Designing a nanobody against a Cannabis inhibitor I9 domain

How does a binder hold a surface that is partly oily and partly charged? The target is an inhibitor I9 domain-containing protein from Cannabis sativa, possibly just one domain of it. At this site, hydrophobic side chains on two helices lie beside loops bearing both acidic and basic groups, so a binder must cover nonpolar surface without leaving charges unpaired. All structures and outcomes here are computed predictions, and none has been tested experimentally.

Target sequence: MAMADENSSSSSIHIIYTEQPPNNEEPKAYHIGILASVLGSEAAAKEALAYSYTNSASGFSAKLTPQQVALLSKDPRVLQVLPNRKMELHSGKNKAIGMLH

Starting nanobody: QVQLQESGGGLVQPGGSLRLSCAASGSISSIYAVGWYRQAPGKQREPVAISFSDGFTFYAEPVKGRFTISRDNAQNKVYLQMNSLKPEDTAVYYCWLLDRDDGGDSWGQGTQVTVSS

Predicted structure:
Amino acid sequence: MAMADENSSSSSIHIIYTEQPPNNEEPKAYHIGILASVLGSEAAAKEALAYSYTNSASGFSAKLTPQQVALLSKDPRVLQVLPNRKMELHSGKNKAIGMLH
Amino acid sequence: QVQLQESGGGLVQPGGSLRLSCAASGSISSIYAVGWYRQAPGKQREPVAISFSDGFTFYAEPVKGRFTISRDNAQNKVYLQMNSLKPEDTAVYYCWLLDRDDGGDSWGQGTQVTVSS
């Protein structure tokens, strides 16, 4: 069943928090590696990567489809996946969006 | 449907070795990740060693240097070589597979590993 393929244009920016890179691995390379696992290539990961957080918290932001979010949400390297500004609005008005659905 | 079957668990003395095997069957067309979780009595299930389809490998800190995950894609098997076993490694070990296409995961029934004198 490929009925969900119509949502390929529904990708949006998400913030992905990860565990600290192991063994002093270079943080941006670690983030690109996780993103490459999801997107299927390092080239795609480099193009999709919007920002890499390397100081206090480890994480990155990237444009992801809902299917890719589902994968990252179960990835043991990933602590949390949050939508960008859209979720911040939803979190502040959680009830308003929930009533639609 | 993916079905996972573990084998290779058992009782072993501290410092010993075991090799776990997981056979995967069913509709396995696109794997995101496959590997091993474990659950000790009274604790939450935790990831141990995960092989991603792009070749990246995750190991939990307590097992680094002692455990090695490997795959045999021709036979749809994944292995966990466990060396230098410690009593703290005592747990039920579960094979786990995350399907890339639907984002769904599958679990084996678990195999007991007991490290004791």

Residues are numbered sequentially along each chain, not by an antibody scheme. At the start, the binder's Y32 in CDR1 lies against target S37, V38, L71 and D75. Framework P47 and CDR2 residues I50, F52 and F56 cover target loop residues D75 to R77, while CDR3 reaches the helices. Mutations are always in the binder, and each step is made on, and compared with, the best design so far.

Step 1. What happens with F52→D + D54→S + R100→V, in CDR2 and CDR3?

Result: predicted binding is much weaker, and no reliable pose emerges. F52 had covered the target's D75, P76 and R77, D54 had hydrogen-bonded to its S37, and R100 to the backbone of its S37 and V38. Any of these changes could be responsible.

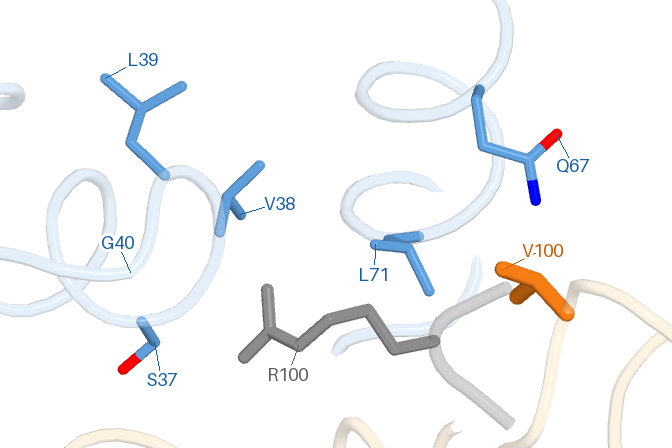
R100→V laid onto the earlier pose near target S37, V38 and Q67, with the old side chain gray, the new one orange and target residues blue. Each close-up shows one of several predicted models, with close polar atoms joined by dashes; only those that persist from model to model count as bonds in the text.

Step 2. How does F52→L fare in CDR2?

Result: predicted binding is stronger. Leucine keeps the contact with target P76 but gives up D75 and R77, and binder D54 gains a salt bridge to R77. The smaller side chain may leave room for that pairing. L52 is carried forward.

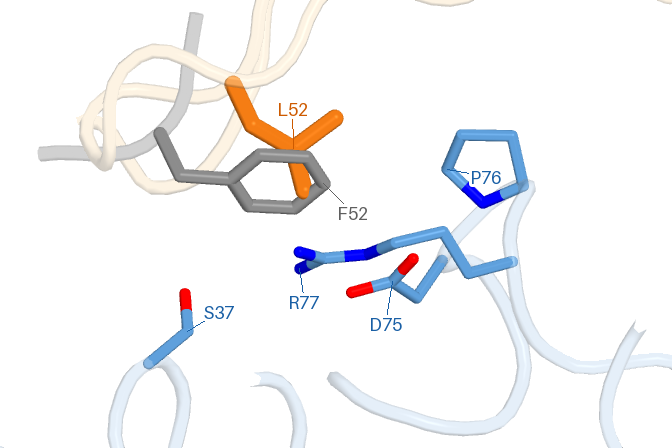
F52→L beside target D75, P76 and R77.

Step 3. What about F58→R in CDR2 + G103→A + G104→S in CDR3?

Result: the set is predicted to be tolerated, with about the same binding. R58 stays against target P76, as F58 did, and adds a hydrogen bond to its backbone and a salt bridge to target E19. A103 keeps glycine's backbone bond to target K74 and also touches Q67, A70 and L71. S104 loses a faint contact with K74. The contacts do not explain why the additions bring no gain, and the set is not kept.

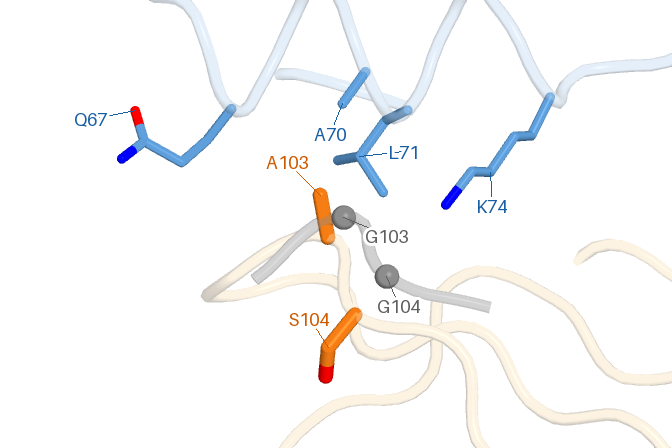
G103→A + G104→S near target Q67, A70, L71 and K74.

Step 4. What does F58→L do?

Result: it is predicted to be severely damaging, leaving no dependable pose. The phenylalanine had rested on target P76. Since arginine can also make that contact, the position may need a long or flat side chain more than a merely hydrophobic one.

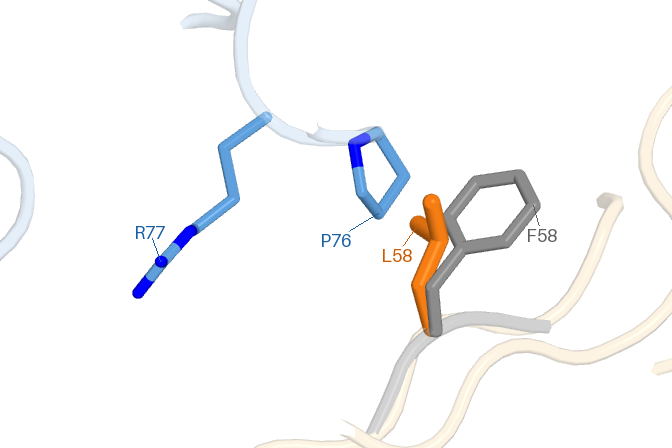
F58→L laid onto the earlier pose beside target P76 and R77.

Step 5. How does the design respond to L52→F + F58→R + G103→A?

Result: the combination is predicted to be advantageous. F52 again spans target D75, P76 and R77. R58 pairs with target E19 and lies against P76 and R77, while A103 adds nonpolar contact with target A70 and L71. Binder P47 and W96 gain contact with P76, although D54 loses its bridge to R77. No single mutation can take the credit, and all three are carried forward. The better residue at 52 may depend on its neighbors.

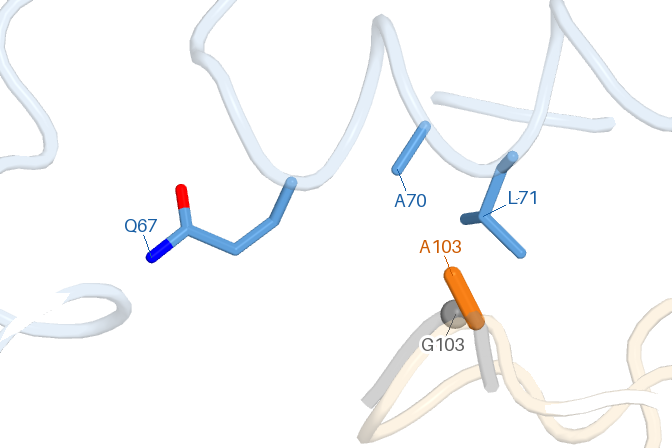
G103→A beside target Q67, A70 and L71.

Step 6. What follows from Y32→L + R58→A + G104→E, one in each CDR?

Result: predicted binding weakens sharply, and the binder cannot be placed with confidence. Leucine lacks the hydroxyl with which Y32 bonded to target D75, and alanine cannot replace R58's bridge to target E19. These losses could mask any effect of E104.

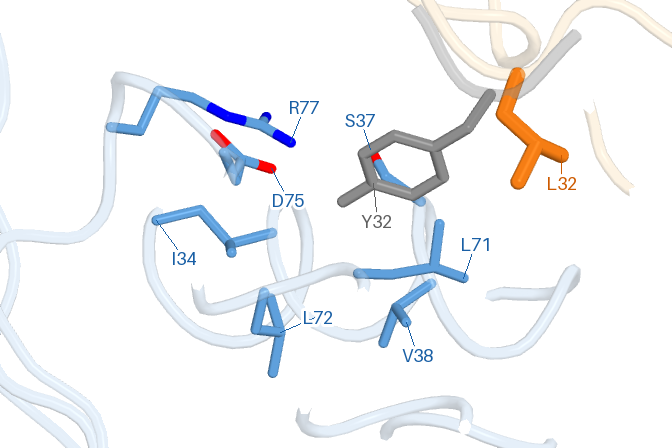
Y32→L laid onto the earlier pose among target S37, V38, L71 and D75.

Step 7. What is the effect of V34→M + F56→Y + G104→E, again one in each CDR?

Result: the design is predicted to bind more strongly. Y56 keeps phenylalanine's contact with target R77 and now also touches and hydrogen-bonds to target E25. E104 forms a salt bridge with target K74, which glycine only brushed. Position 34 has no steady target contact before or after. The new polar pairings plausibly explain the gain, though neither is isolated. All three mutations are carried forward.

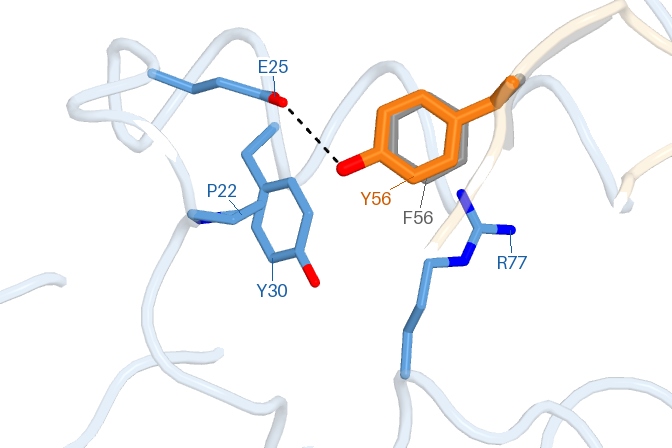
F56→Y near target P22, E25, Y30 and R77.

Step 8. How do Y56→D in CDR2 + A103→F + D105→E in CDR3 fare?

Result: predicted binding is far weaker, without a trustworthy pose. D56 would put an acid near target E25, F103 might crowd target A70 and L71 where a methyl group fitted, and E105 lengthens a side chain already paired with target K74. Their effects cannot be separated here.

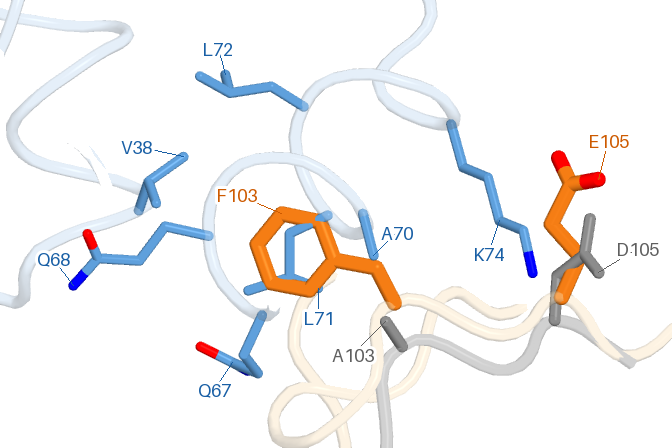
A103→F + D105→E laid onto the earlier pose near target A70, L71 and K74.

Step 9. What does L98→V do in CDR3?

Result: this mutation is predicted to be highly damaging. Leucine touched target L71 and K74, whereas valine reaches only K74. Binder Y32 trades its hydrogen bond to target D75 for one to the L71 backbone, and binder P47 leaves P76. New contacts from binder D54 to R77 and Y56 to P76 do not compensate. Leucine's reach seems to help seat the whole interface.

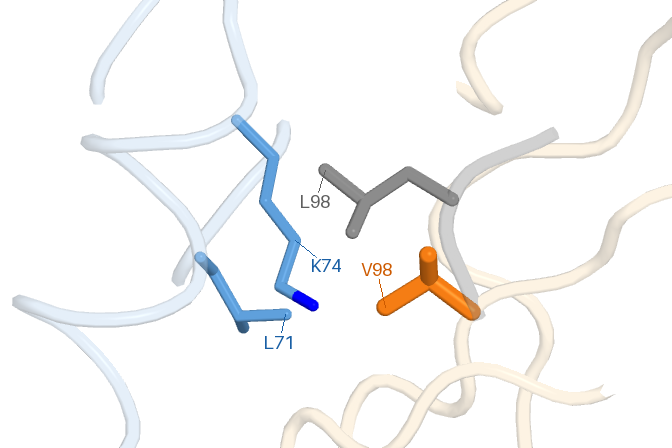
L98→V beside target L71 and K74.

Step 10. What happens with Y56→D alone?

Result: predicted binding falls steeply, and no credible pose remains. The ring against target R77 and the hydrogen bond to E25 are removed. Aspartate might have paired with R77, but repulsion from E25 and lost nonpolar surface probably dominate. This mutation could by itself account for step 8.

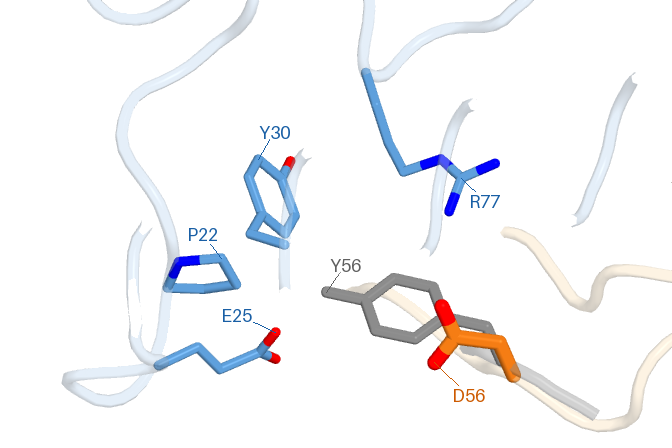
Y56→D laid onto the earlier pose near target E25 and R77.

Step 11. How about I50→M in CDR2?

Result: predicted binding is much weaker. Methionine touches target P76 as isoleucine did, but binder F52 loses its own contact with that proline. The longer, more flexible side chain may disturb the packing around it.

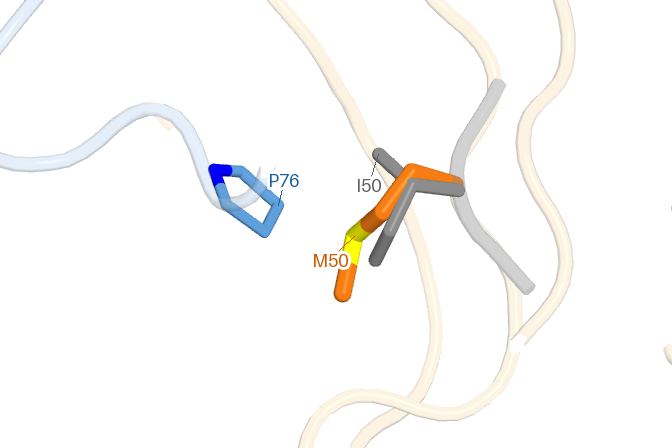
I50→M beside target P76.

Step 12. What comes of Y32→R + I50→D + W96→D, across the three CDRs?

Result: the set is predicted to be very damaging, and the model finds no convincing pose. I50 and W96 had packed against target P76, and Y32 against target V38 and L71. Charges on these nonpolar surfaces probably shed water without adequate partners, although the blame cannot be divided.

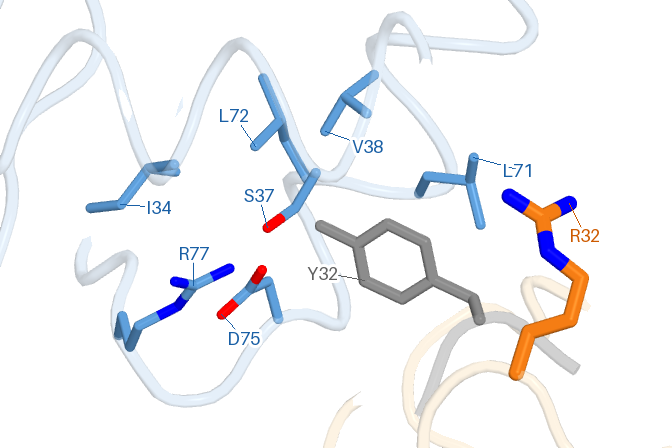
Y32→R laid onto the earlier pose among target V38, L71 and D75.

Step 13. What does Y56→L do?

Result: predicted binding is essentially unchanged. Leucine gives up target E25 and R77 and touches target G33 instead. The hydrogen bond to E25 therefore looks dispensable, and the harm from aspartate more likely reflects its charge or small size. Y56 stays.

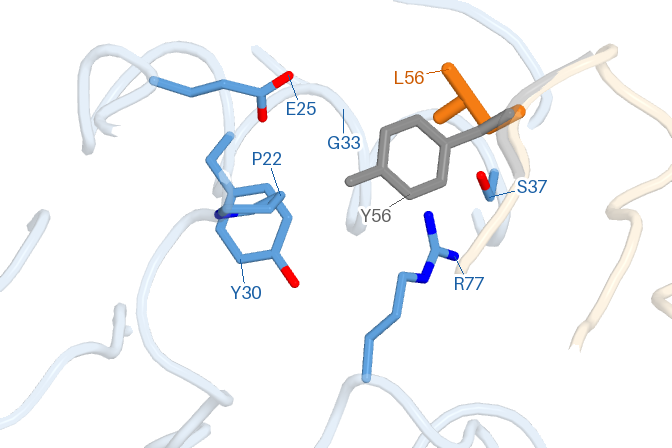
Y56→L near target E25, G33 and R77.

Step 14. How does I50→L compare?

Result: predicted binding is weaker, though less drastically than with methionine. Leucine still meets target P76, and binder F52 again loses it. Since leucine and isoleucine are the same size, branching near the backbone appears to matter.

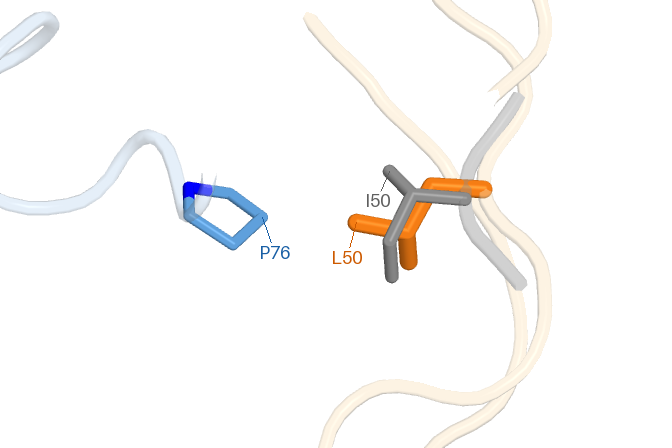
I50→L beside target P76.

Step 15. What is the effect of R100→V alone in CDR3?

Result: a large drop in binding is predicted. The backbone hydrogen bond to target Q67 survives, but those to the backbone of target S37 and V38 vanish. Arginine probably caps the carbonyls at the end of that helix, which valine's side chain cannot do. This loss may also have contributed in step 1.

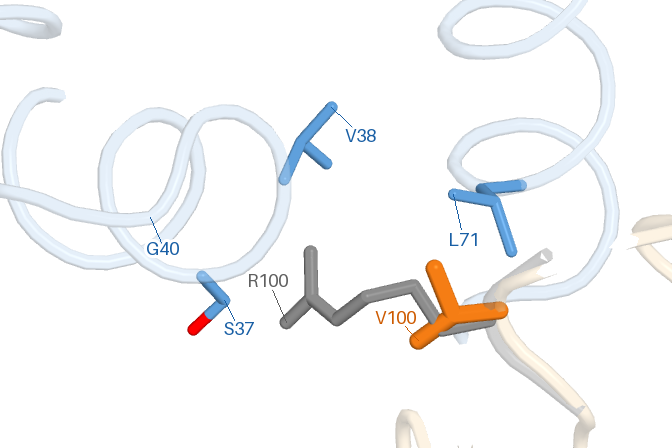
R100→V near target S37, V38 and G40.

Step 16. What happens with Y32→L + Y56→M + W96→Y, across the three CDRs?

Result: predicted binding is far weaker, and the pose is undetermined. The hydrogen bonds from Y32 to target D75 and from Y56 to target E25 become impossible, and a smaller ring replaces W96 at target P76. Y32→L is shared with step 6, which makes it a suspect without isolating it.

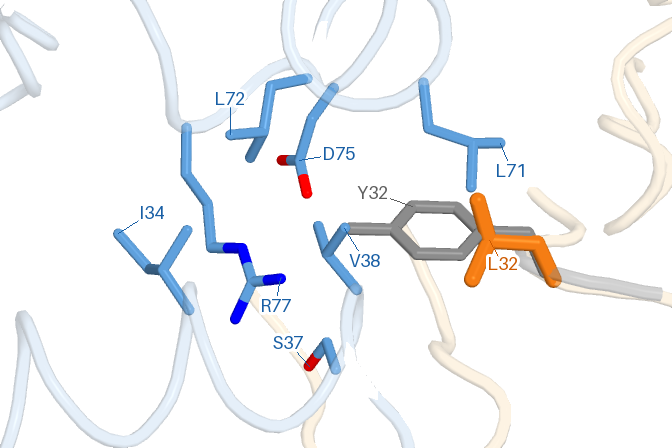
Y32→L laid onto the earlier pose near target S37, V38, L71 and D75.

Step 17. How does the design take Y56→V in CDR2 + R100→Y + A103→M in CDR3?

Result: together they are predicted to be severely damaging. The binder shifts: Y100 lies against target I15, L82 and R85 and bonds to the P83 backbone, M103 meets target I15, Y17 and Y53, and V56 only grazes target Q80. Binder R58 leaves P76, and D105 loses its bridge to K74. The new contacts apparently do not replace the original anchors.

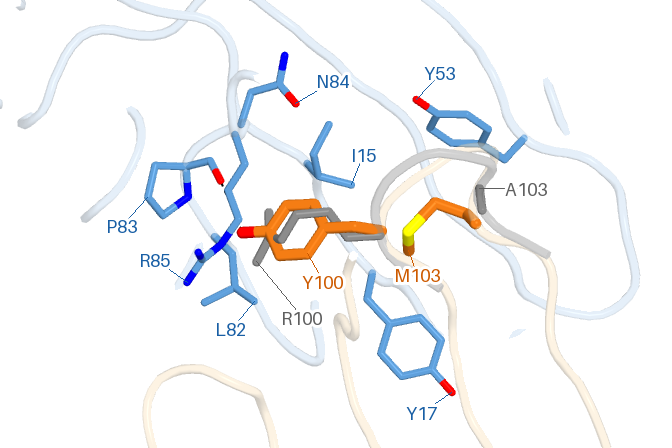
R100→Y + A103→M near target I15, Y17, Y53, L82 and R85, with the old binder laid onto the new pose.

Step 18. What about R100→P?

Result: predicted binding is much weaker, with no reliable placement. Like valine, proline has no side-chain donor for the backbone of target S37 and V38. It also lacks a backbone NH and restricts the loop, which may endanger the bond to target Q67.

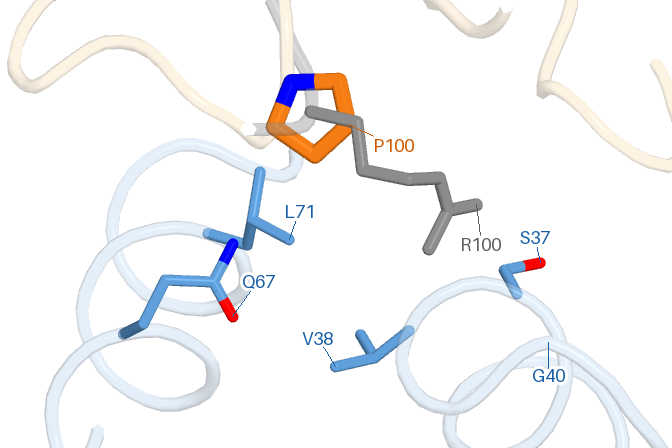
R100→P laid onto the earlier pose near target S37, V38 and Q67.

Step 19. What follows from I50→M + F52→Q in CDR2 + D99→Y in CDR3?

Result: the combination is predicted to be strongly damaging. M50 touches target P76 and R77, while Q52 hydrogen-bonds to target D75 and keeps R77 but leaves P76. Binder P47 also leaves P76, and D54 no longer rests on target S37. Position 99 only skims target L71 either way. I50→M was damaging alone, so the other two remain hard to judge.

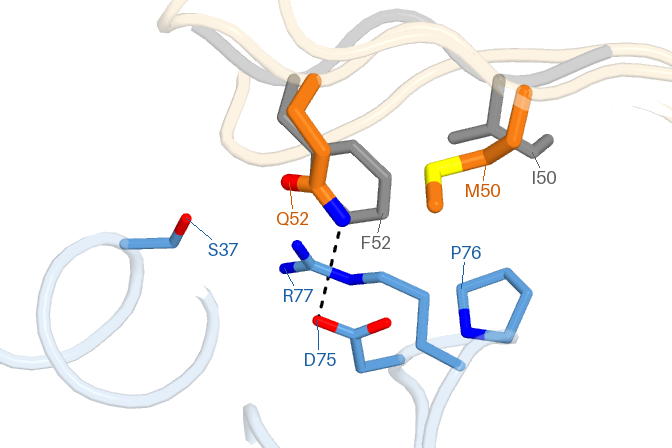
F52→Q + I50→M near target D75, P76 and R77.

The best design overall comes from step 7 and carries V34→M + F56→Y + F58→R + G103→A + G104→E. Its predicted binding is much stronger than that of the start, and its interface is modelled with confidence.

Final nanobody: QVQLQESGGGLVQPGGSLRLSCAASGSISSIYAMGWYRQAPGKQREPVAISFSDGYTRYAEPVKGRFTISRDNAQNKVYLQMNSLKPEDTAVYYCWLLDRDDAEDSWGQGTQVTVSS

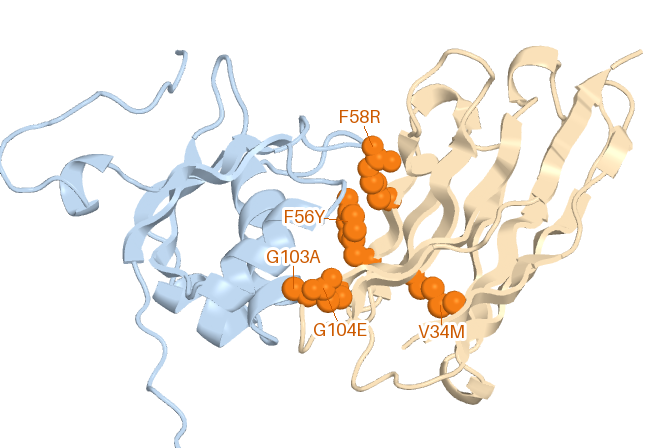
The final complex, with the target pale blue, the binder pale orange and side chains that differ from the start as orange spheres.

What does this target want? The predictions favor close packing around its P76 by binder P47, I50, F52, R58 and W96. Position 50 prefers isoleucine to leucine or methionine, 52 can take phenylalanine or leucine depending on context, and 58 accepts arginine or phenylalanine. On the helices, they favor L98 reaching target L71 and R100 bonding to the backbone of target S37 and V38. Y32 and a small residue at 103 also look worth keeping, though these were changed only alongside other mutations.

Around that core, the best design matches charges, with binder R58 facing target E19 and binder E104 and D105 facing target K74, while position 56 accepts tyrosine or leucine. The predictions argue against aspartate at 56, leucine at 58, shortening L98, removing R100's hydrogen bonds, and placing acids against the target's P76.